# Fitting a nanobody to the loops of 3-dehydroquinate dehydratase

A glutamate sat beside a phenylalanine on a loop of the target, offering a binder negative charge and an aromatic surface in one small patch. The target was 3-dehydroquinate dehydratase from a Candidatus Diapherotrites archaeon, and the binder was a 116-residue nanobody. All structures and binding effects described here were computed, and experiments might show something different.

Target sequence: MIAVPITAESITGALEQIQEANKVADVIELRLDYLEKINESIMQELMQKAEKPVIVTFRKLNHGALIKDSERLSLLKKAIKSKAQMVDFEVETSQEIIQEAILSKQASQQIILSFHDFEKTPPLEELAKIVERMKLLNADVFKIVTFAANNEDSERVLSLIPRINAIHKKAIAFCMGEKGMQSRVECMKKGAFLTFASLKKGKESAPGQLTIKQVRDFLSDKNGKF

Starting nanobody: EVQLVESGGGQVETGGSLRLSCQASGSTSGVYKMAWFRQRPGKEREFVATIYKRGGFTTYGSSVKGRFTISRDNAKSTVYLQMNSLKPEDTAVYYCYAKSRYDDSWGQGTQVTVSS

Structure prediction before any mutation:
């Protein structure tokens, strides 16, 4: 599955991006952190516009409206109550809040725990400790995204996918940056649950993110040469 | 424990240009992105631009895209905001922001005033 992040600043812009994403995406990620204004009513309106499964994500102090961390986390909890198919919590979130989210979700909903390293790819031992923490917190989906300085970094992150699958959890794992671009496609061949792609050039939510057209082209044997 | 110091604010005429600087000091090695926010009179603080340390990935607020350019000098731990084609609605206090994994830091802000 390919998820498209919605990165608009205005409600009108977000509705337009969702409408476009409905045509091409398998999953729609609502990046609430990009919106200039955000509350429960706005979140529900955006969720209702989506015709695909929704990930609700609200990164801490990333781009748009500045709100208190408690309000940000309250909206994520409300996304669970509003039947979002997936809700993303950063792994750095307090254990109590993560545990509450896991206990309060319906069986059909999935809690993503996400780890980002925007500077480097940690050694495998450190990545394994992050996976173990996500396991102990009983996440449904383990998301691990690091910055690749070389191909070995990407191979290391991709190696986590079969390990996570082996414990009957879903994996999202790939690298940011130029050396990570291929891992955003290769992760799907390794059994990742989904990858992320921008709606079009200029709508990226992370370094080295490909467009959805590029990801589909790379996954298609029609344009691939070995 | 990252300290951020903005400079380069001031008064400029509509259509003019200004360059803001933000120098980071202290425990800067963990900072993976820096950004500019602004607070216009009577408004909440809003996003202007961001730049990531690795890969040079940048994003812009829609009201400034095409007019403002964020850049960084890694050797000086400094981030710049080149503001061109300034409008009266760009009048604001501009804040530098730095983010690491567990912490974030704000500068004290610098005033930009765009006169008609």

Residues are numbered sequentially along each chain, not by an antibody scheme. At the start, the nanobody's binding loops CDR1 and CDR2 met target Phe118 and Glu119, and CDR2 also lay against the loop from Glu204 to Pro207. CDR3 reached target Leu61 and Glu92, while the framework covered His63 and Leu66. Each variant was compared with the parent sequence, meaning the best design up to that point.

## 1. Tyr32→Phe and Tyr97→Ala

This variant scored below the parent sequence and was dropped. In CDR1, Phe32 packed against target Phe118 and Glu119 just as tyrosine had. In CDR3, Ala97 lost the contact with target Leu61, which binder Lys99 took up. Removing that ring was a plausible cost, although the two substitutions were not separated.

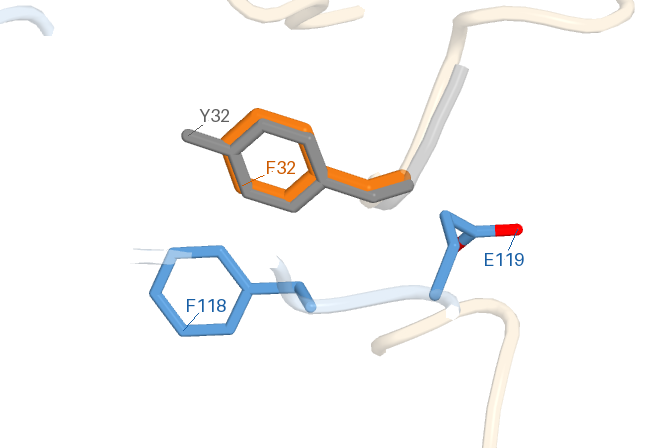
Tyr32→Phe, with the old side chain in gray, the new one in orange, and target Phe118 and Glu119 in blue. Each close-up shows one of several predicted models, with close polar atoms joined by dashes; the discussion ignores those that don't recur across predictions.

## 2. Thr59→Asn, Arg101→Gly and Tyr102→Ala

The result was a large predicted loss. In CDR3, Arg101 had formed salt bridges with target Glu92 and Asp117, rested against Phe115 and hydrogen-bonded to the His116 backbone, while binder Tyr102 had leaned on Glu92. Glycine and alanine kept none of this. In CDR2, position 59 merely exchanged a glancing contact with target His63 for one with Tyr34. Stripping CDR3 from an acidic patch probably did the damage, and the parent sequence stayed.

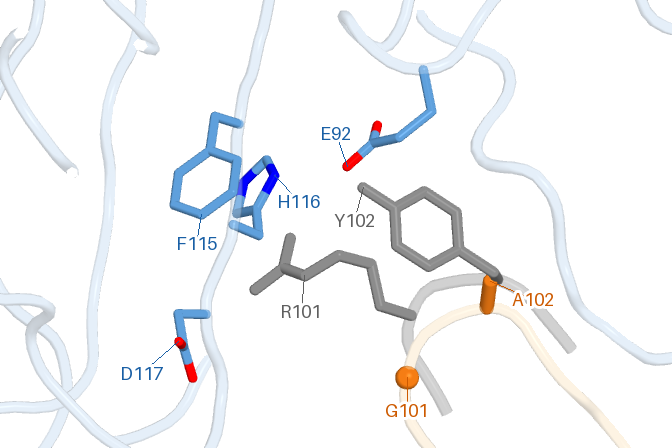
Arg101→Gly and Tyr102→Ala beside target Glu92, Phe115, His116 and Asp117.

## 3. Arg54→Pro and Arg101→Ser

The calculation strongly disfavored this pair, and it was discarded. Arg54 in CDR2 had hydrogen-bonded to the backbone of target Glu119 and packed against that residue and Phe147, while binder Arg101 had engaged the acidic patch. The variant could not be placed reliably on the target, so its contacts were unknown. Proline restricts a loop and cannot donate a hydrogen bond, and serine lacks arginine's reach and charge, so either could have contributed.

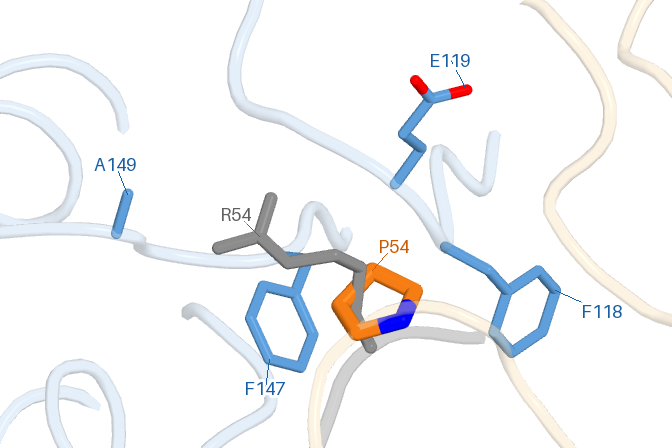
Arg54→Pro with target Phe118, Glu119, Phe147 and Ala149.

## 4. Phe57→Tyr, Thr59→Tyr and Asp104→Phe

The modelled interaction got weaker, leaving the parent sequence in place. Phe57 in CDR2 had lain along target Glu204 to Pro207. Tyr57 instead touched Gly177, Pro207 and Gly208 and hydrogen-bonded to the Glu178 backbone. Binder Tyr59 reached target Glu204 and bonded to the Ala206 backbone, while Phe104 in CDR3 lost aspartate's faint contact with Leu61. New hydrogen bonds did not ensure a gain, perhaps because polar groups must give up water to form them.

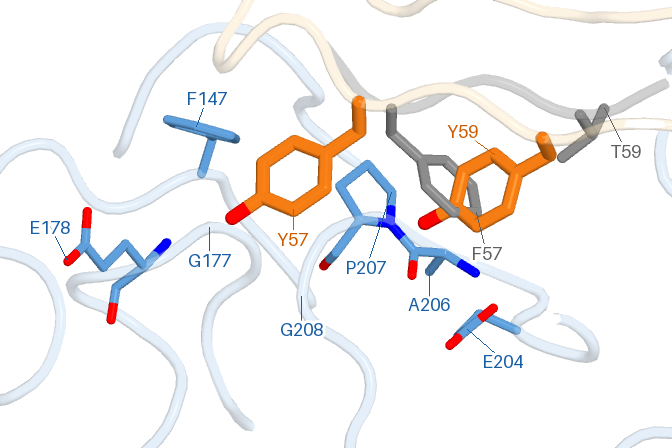
Phe57→Tyr and Thr59→Tyr near target Gly177, Glu178, Glu204, Ala206 and Pro207.

## 5. Lys53→Arg, Phe57→Trp and Asp104→Gly

This combination scored above the parent sequence and replaced it. Arg53 in CDR2 preserved lysine's salt bridge to target Glu119 and added packing against it. Trp57 covered target Ser205, Ala206 and Pro207, though no longer Glu204, and Gly104 made no lasting contact. Arginine's flat charged group may have suited the glutamate, and a broad indole ring often sits well against proline, but no single substitution could be credited.

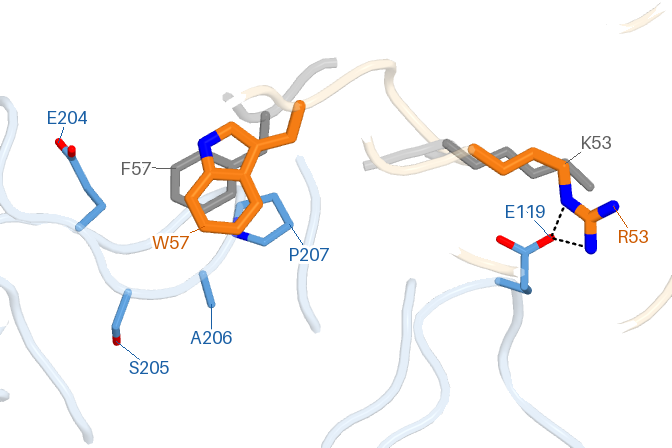
Phe57→Trp and Lys53→Arg with target Glu119 and Glu204 to Pro207.

## 6. Tyr32→Trp

A predicted loss followed, so tyrosine stayed. Tryptophan met the same target residues, Phe118 and Glu119, without finding a new partner for its larger ring. The contacts alone did not explain the decline.

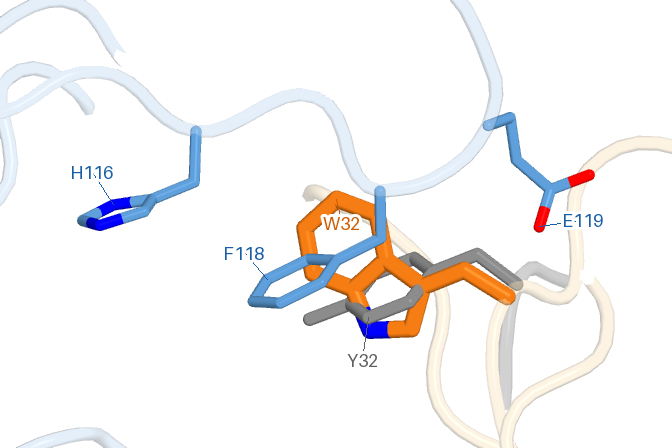
Tyr32→Trp beside target His116, Phe118 and Glu119.

## 7. Tyr32→Trp, Trp57→Phe and Asp103→Glu

The variant was disfavored by the calculation and set aside. Trp32 now reached target Leu61 as well, Phe57 regained Glu204, and position 103 in CDR3 still had no stable partner. Elsewhere, binder Lys33 traded its hydrogen bond to target Asn62 for packing against Leu61. Binder Tyr52 gained target Pro207, and binder Arg101 stopped packing against Glu92. With so much shifting, the cause remained unclear.

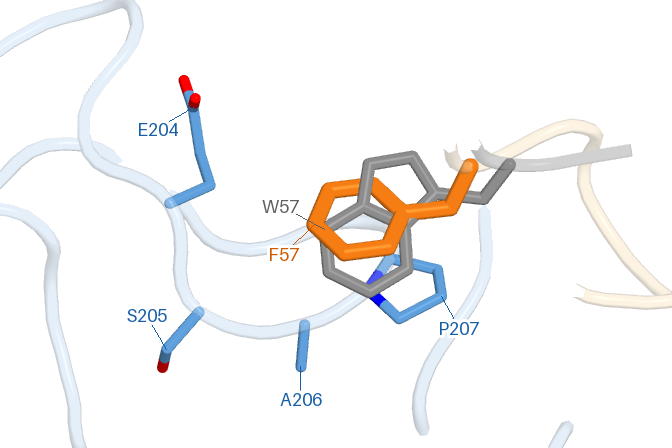
Trp57→Phe against target Glu204, Ser205, Ala206 and Pro207.

## 8. Trp57→Gly, Thr59→Gln and Tyr102→Ser

These substitutions scored far below the parent sequence, and none was kept. Gly57 let go of the target's Ser205 to Pro207 stretch, and Ser102 only grazed Lys60 where tyrosine had packed against Glu92. A hydrogen bond from Gln59 to target Tyr34 and a contact between binder Tyr52 and target Pro207 did not compensate. Losing both aromatic surfaces was the likely reason.

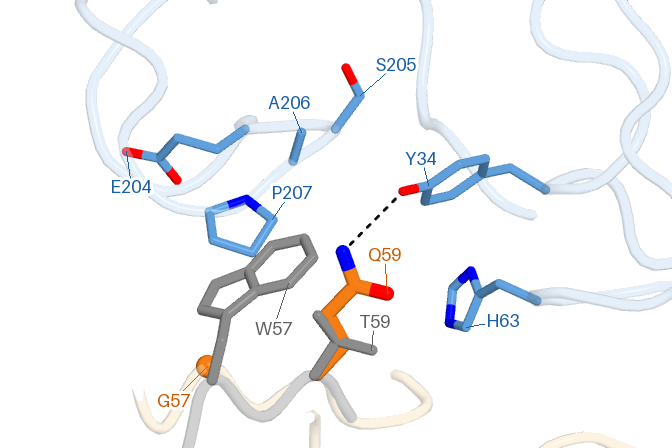
Trp57→Gly and Thr59→Gln with target Tyr34, His63 and Glu204 to Pro207.

## 9. Arg53→Lys and Arg54→Trp

The pair brought a large predicted loss and was rejected. Both arginines had engaged target Glu119, and without them no dependable binding arrangement emerged. Because lysine at 53 had formed a salt bridge in the starting design, suspicion fell mainly on Trp54, whose rigid ring might not reproduce arginine's bond to the target backbone.

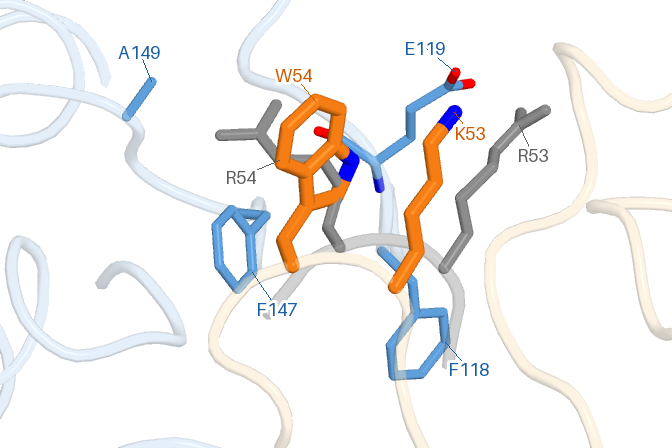
Arg54→Trp and Arg53→Lys near target Phe118, Glu119, Phe147 and Ala149.

## 10. Lys99→Ala

The modelled interaction got stronger, and this variant became the parent sequence. Lys99 in CDR3 had only brushed target Lys60, whereas alanine packed against Leu61. Binder Lys33 also gained a hydrogen bond to the Leu61 backbone, although binder Arg101 lost its packing against Glu92. Removing a positive charge near a target lysine, and offering the leucine a methyl group, may have let the loops settle together.

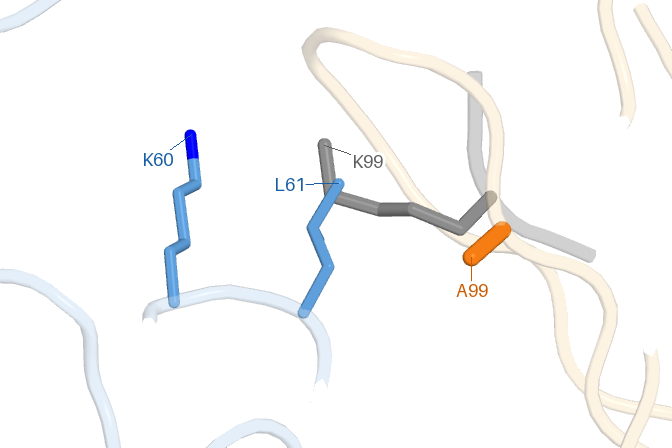
Lys99→Ala beside target Lys60 and Leu61.

## 11. Tyr97→Phe and Gly104→Thr

This variant scored below the new parent sequence and went no further. Tyr97 had by now been resting on target Ala65, a contact that phenylalanine did not hold. Thr104 packed against target Leu61, but binder Ala99 lost that same partner, and the backbone of binder Tyr102 lost a hydrogen bond to Lys60. Threonine may have displaced its neighbors, or the missing hydroxyl may have loosened CDR3.

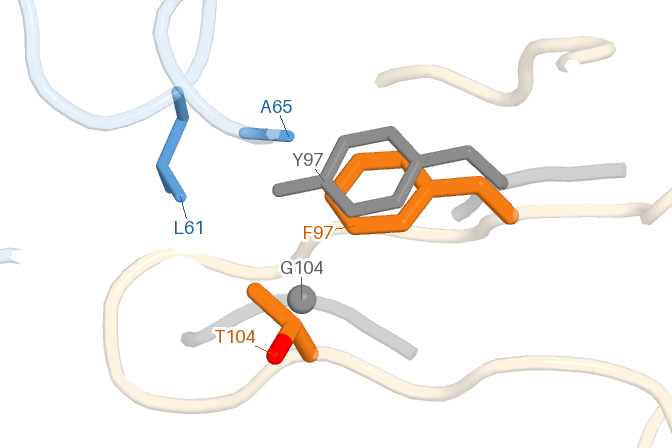
Tyr97→Phe and Gly104→Thr with target Leu61 and Ala65.

## 12. Lys33→Met

The prediction was essentially unchanged, and lysine was retained. Lys33 in CDR1 had hydrogen-bonded to target Asn62 and the Leu61 backbone, while methionine only skimmed both residues. Those bonds may have been worth about as much as it cost to partly bury lysine's charge.

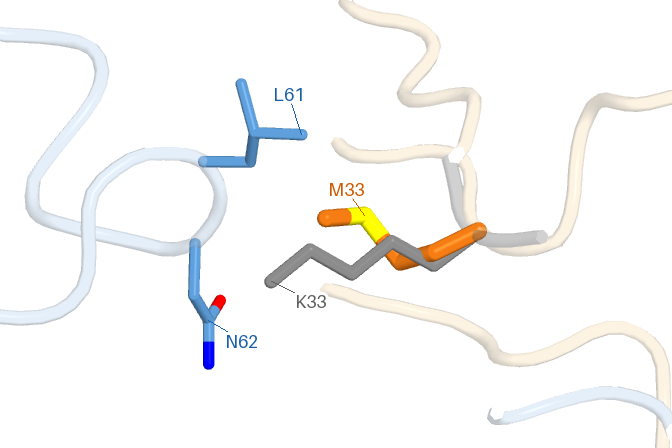
Lys33→Met next to target Leu61 and Asn62.

## 13. Asp103→Glu

This substitution scored about level with the parent sequence and was not adopted. Either acid made only marginal contact with target Leu61, so a longer side chain of the same charge presumably had little to alter.

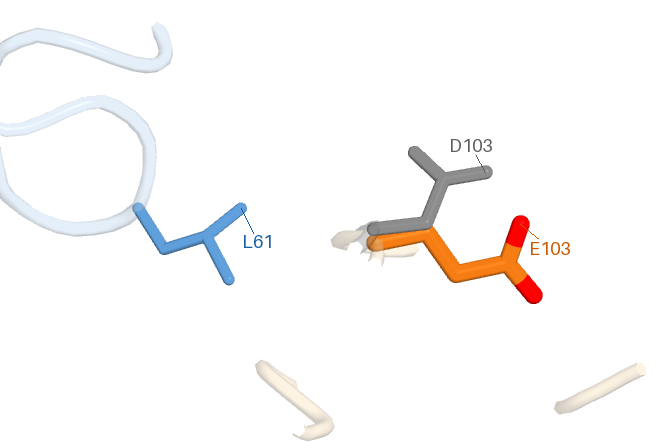
Asp103→Glu near target Leu61.

## 14. Arg54→Tyr

The modelled interaction got much weaker, and arginine stayed. Tyrosine still packed against target Glu119 and Phe147, but the hydrogen bond to the Glu119 backbone disappeared, and binder Tyr32 lost its contact with that glutamate. As a lone substitution, this gave the clearest evidence that packing was insufficient at position 54. Arginine's hydrogen bonding, its charge or both appeared to matter.

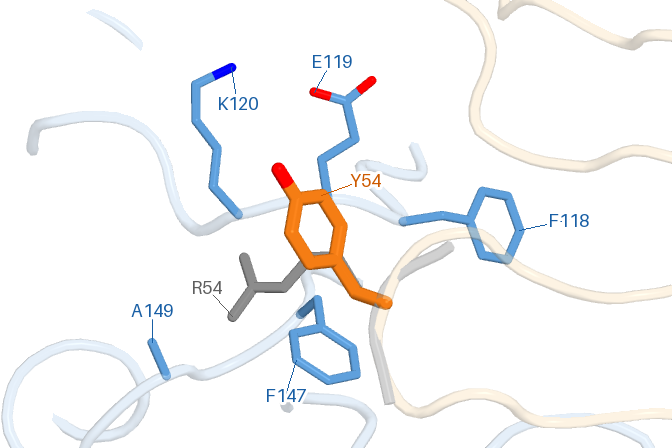
Arg54→Tyr among target Phe118, Glu119, Lys120, Phe147 and Ala149.

## 15. Tyr32→Trp and Lys33→Met

The calculation favored this pair, and both substitutions were carried forward. Trp32 kept target Phe118 and Glu119 and added Leu61, while Met33 replaced lysine's hydrogen bonds with packing against Asn62. Binder Phe37 and Thr50 also closed on target Asn62, the threonine with a hydrogen bond, although binder Trp106 left Leu66.

Neither substitution had helped alone, which suggested that methionine made the larger ring easier to accommodate. However, the earlier Trp32 variants also carried Lys99, so Ala99 might have played a part. Reaching Leu61 was no guarantee, since Trp32 had done so in variant 7.

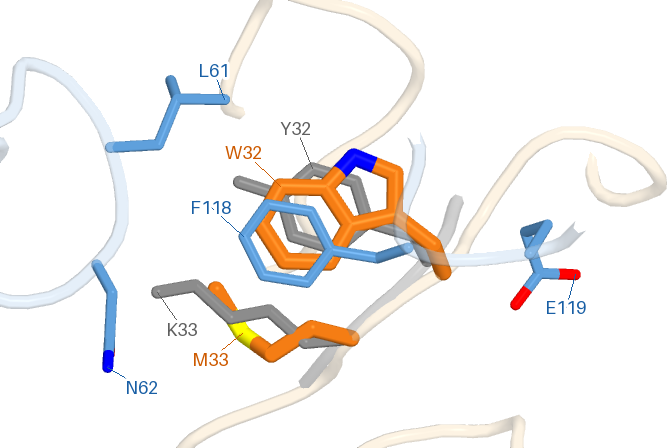
Tyr32→Trp and Lys33→Met with target Leu61, Asn62, Phe118 and Glu119.

## The final design and what the target favored

Variant 15 was the best overall and scored far above the starting nanobody. It carried Tyr32→Trp, Lys33→Met, Lys53→Arg, Phe57→Trp, Lys99→Ala and Asp104→Gly.

Final sequence: EVQLVESGGGQVETGGSLRLSCQASGSTSGVWMMAWFRQRPGKEREFVATIYRRGGWTTYGSSVKGRFTISRDNAKSTVYLQMNSLKPEDTAVYYCYAASRYDGSWGQGTQVTVSS

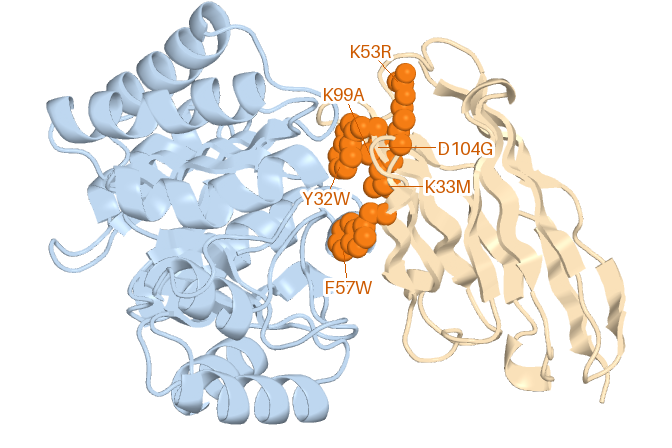
The final complex, with the target in pale blue, the binder in pale orange and side chains that differ from the start as orange spheres.

Around target Glu119, the predictions favored positive, hydrogen-bonding side chains: arginine at binder position 54 above all, with a salt-bridging partner at 53. Against the target loop containing Pro207, they favored an aromatic ring at 57, with tryptophan in the best design. Near target Leu61 and Asn62, they preferred a small nonpolar residue at 99, and Trp32 together with Met33.

The best design also kept Tyr97, which ended up hydrogen-bonded to the target's Asn62 backbone, and Tyr102, which engaged target Lys60, Arg72, Glu90 and Glu92. Arg101 was less certain, because variants lacking it fared badly yet it was not among the final contacts. None of these three was changed alone.

The predictions argued against proline or aromatic rings at 54, and against combinations that cut 57, 97, 101 or 102 down to small residues. Larger side chains at 104 appeared only in disfavored combinations, whereas position 103 tolerated either acid.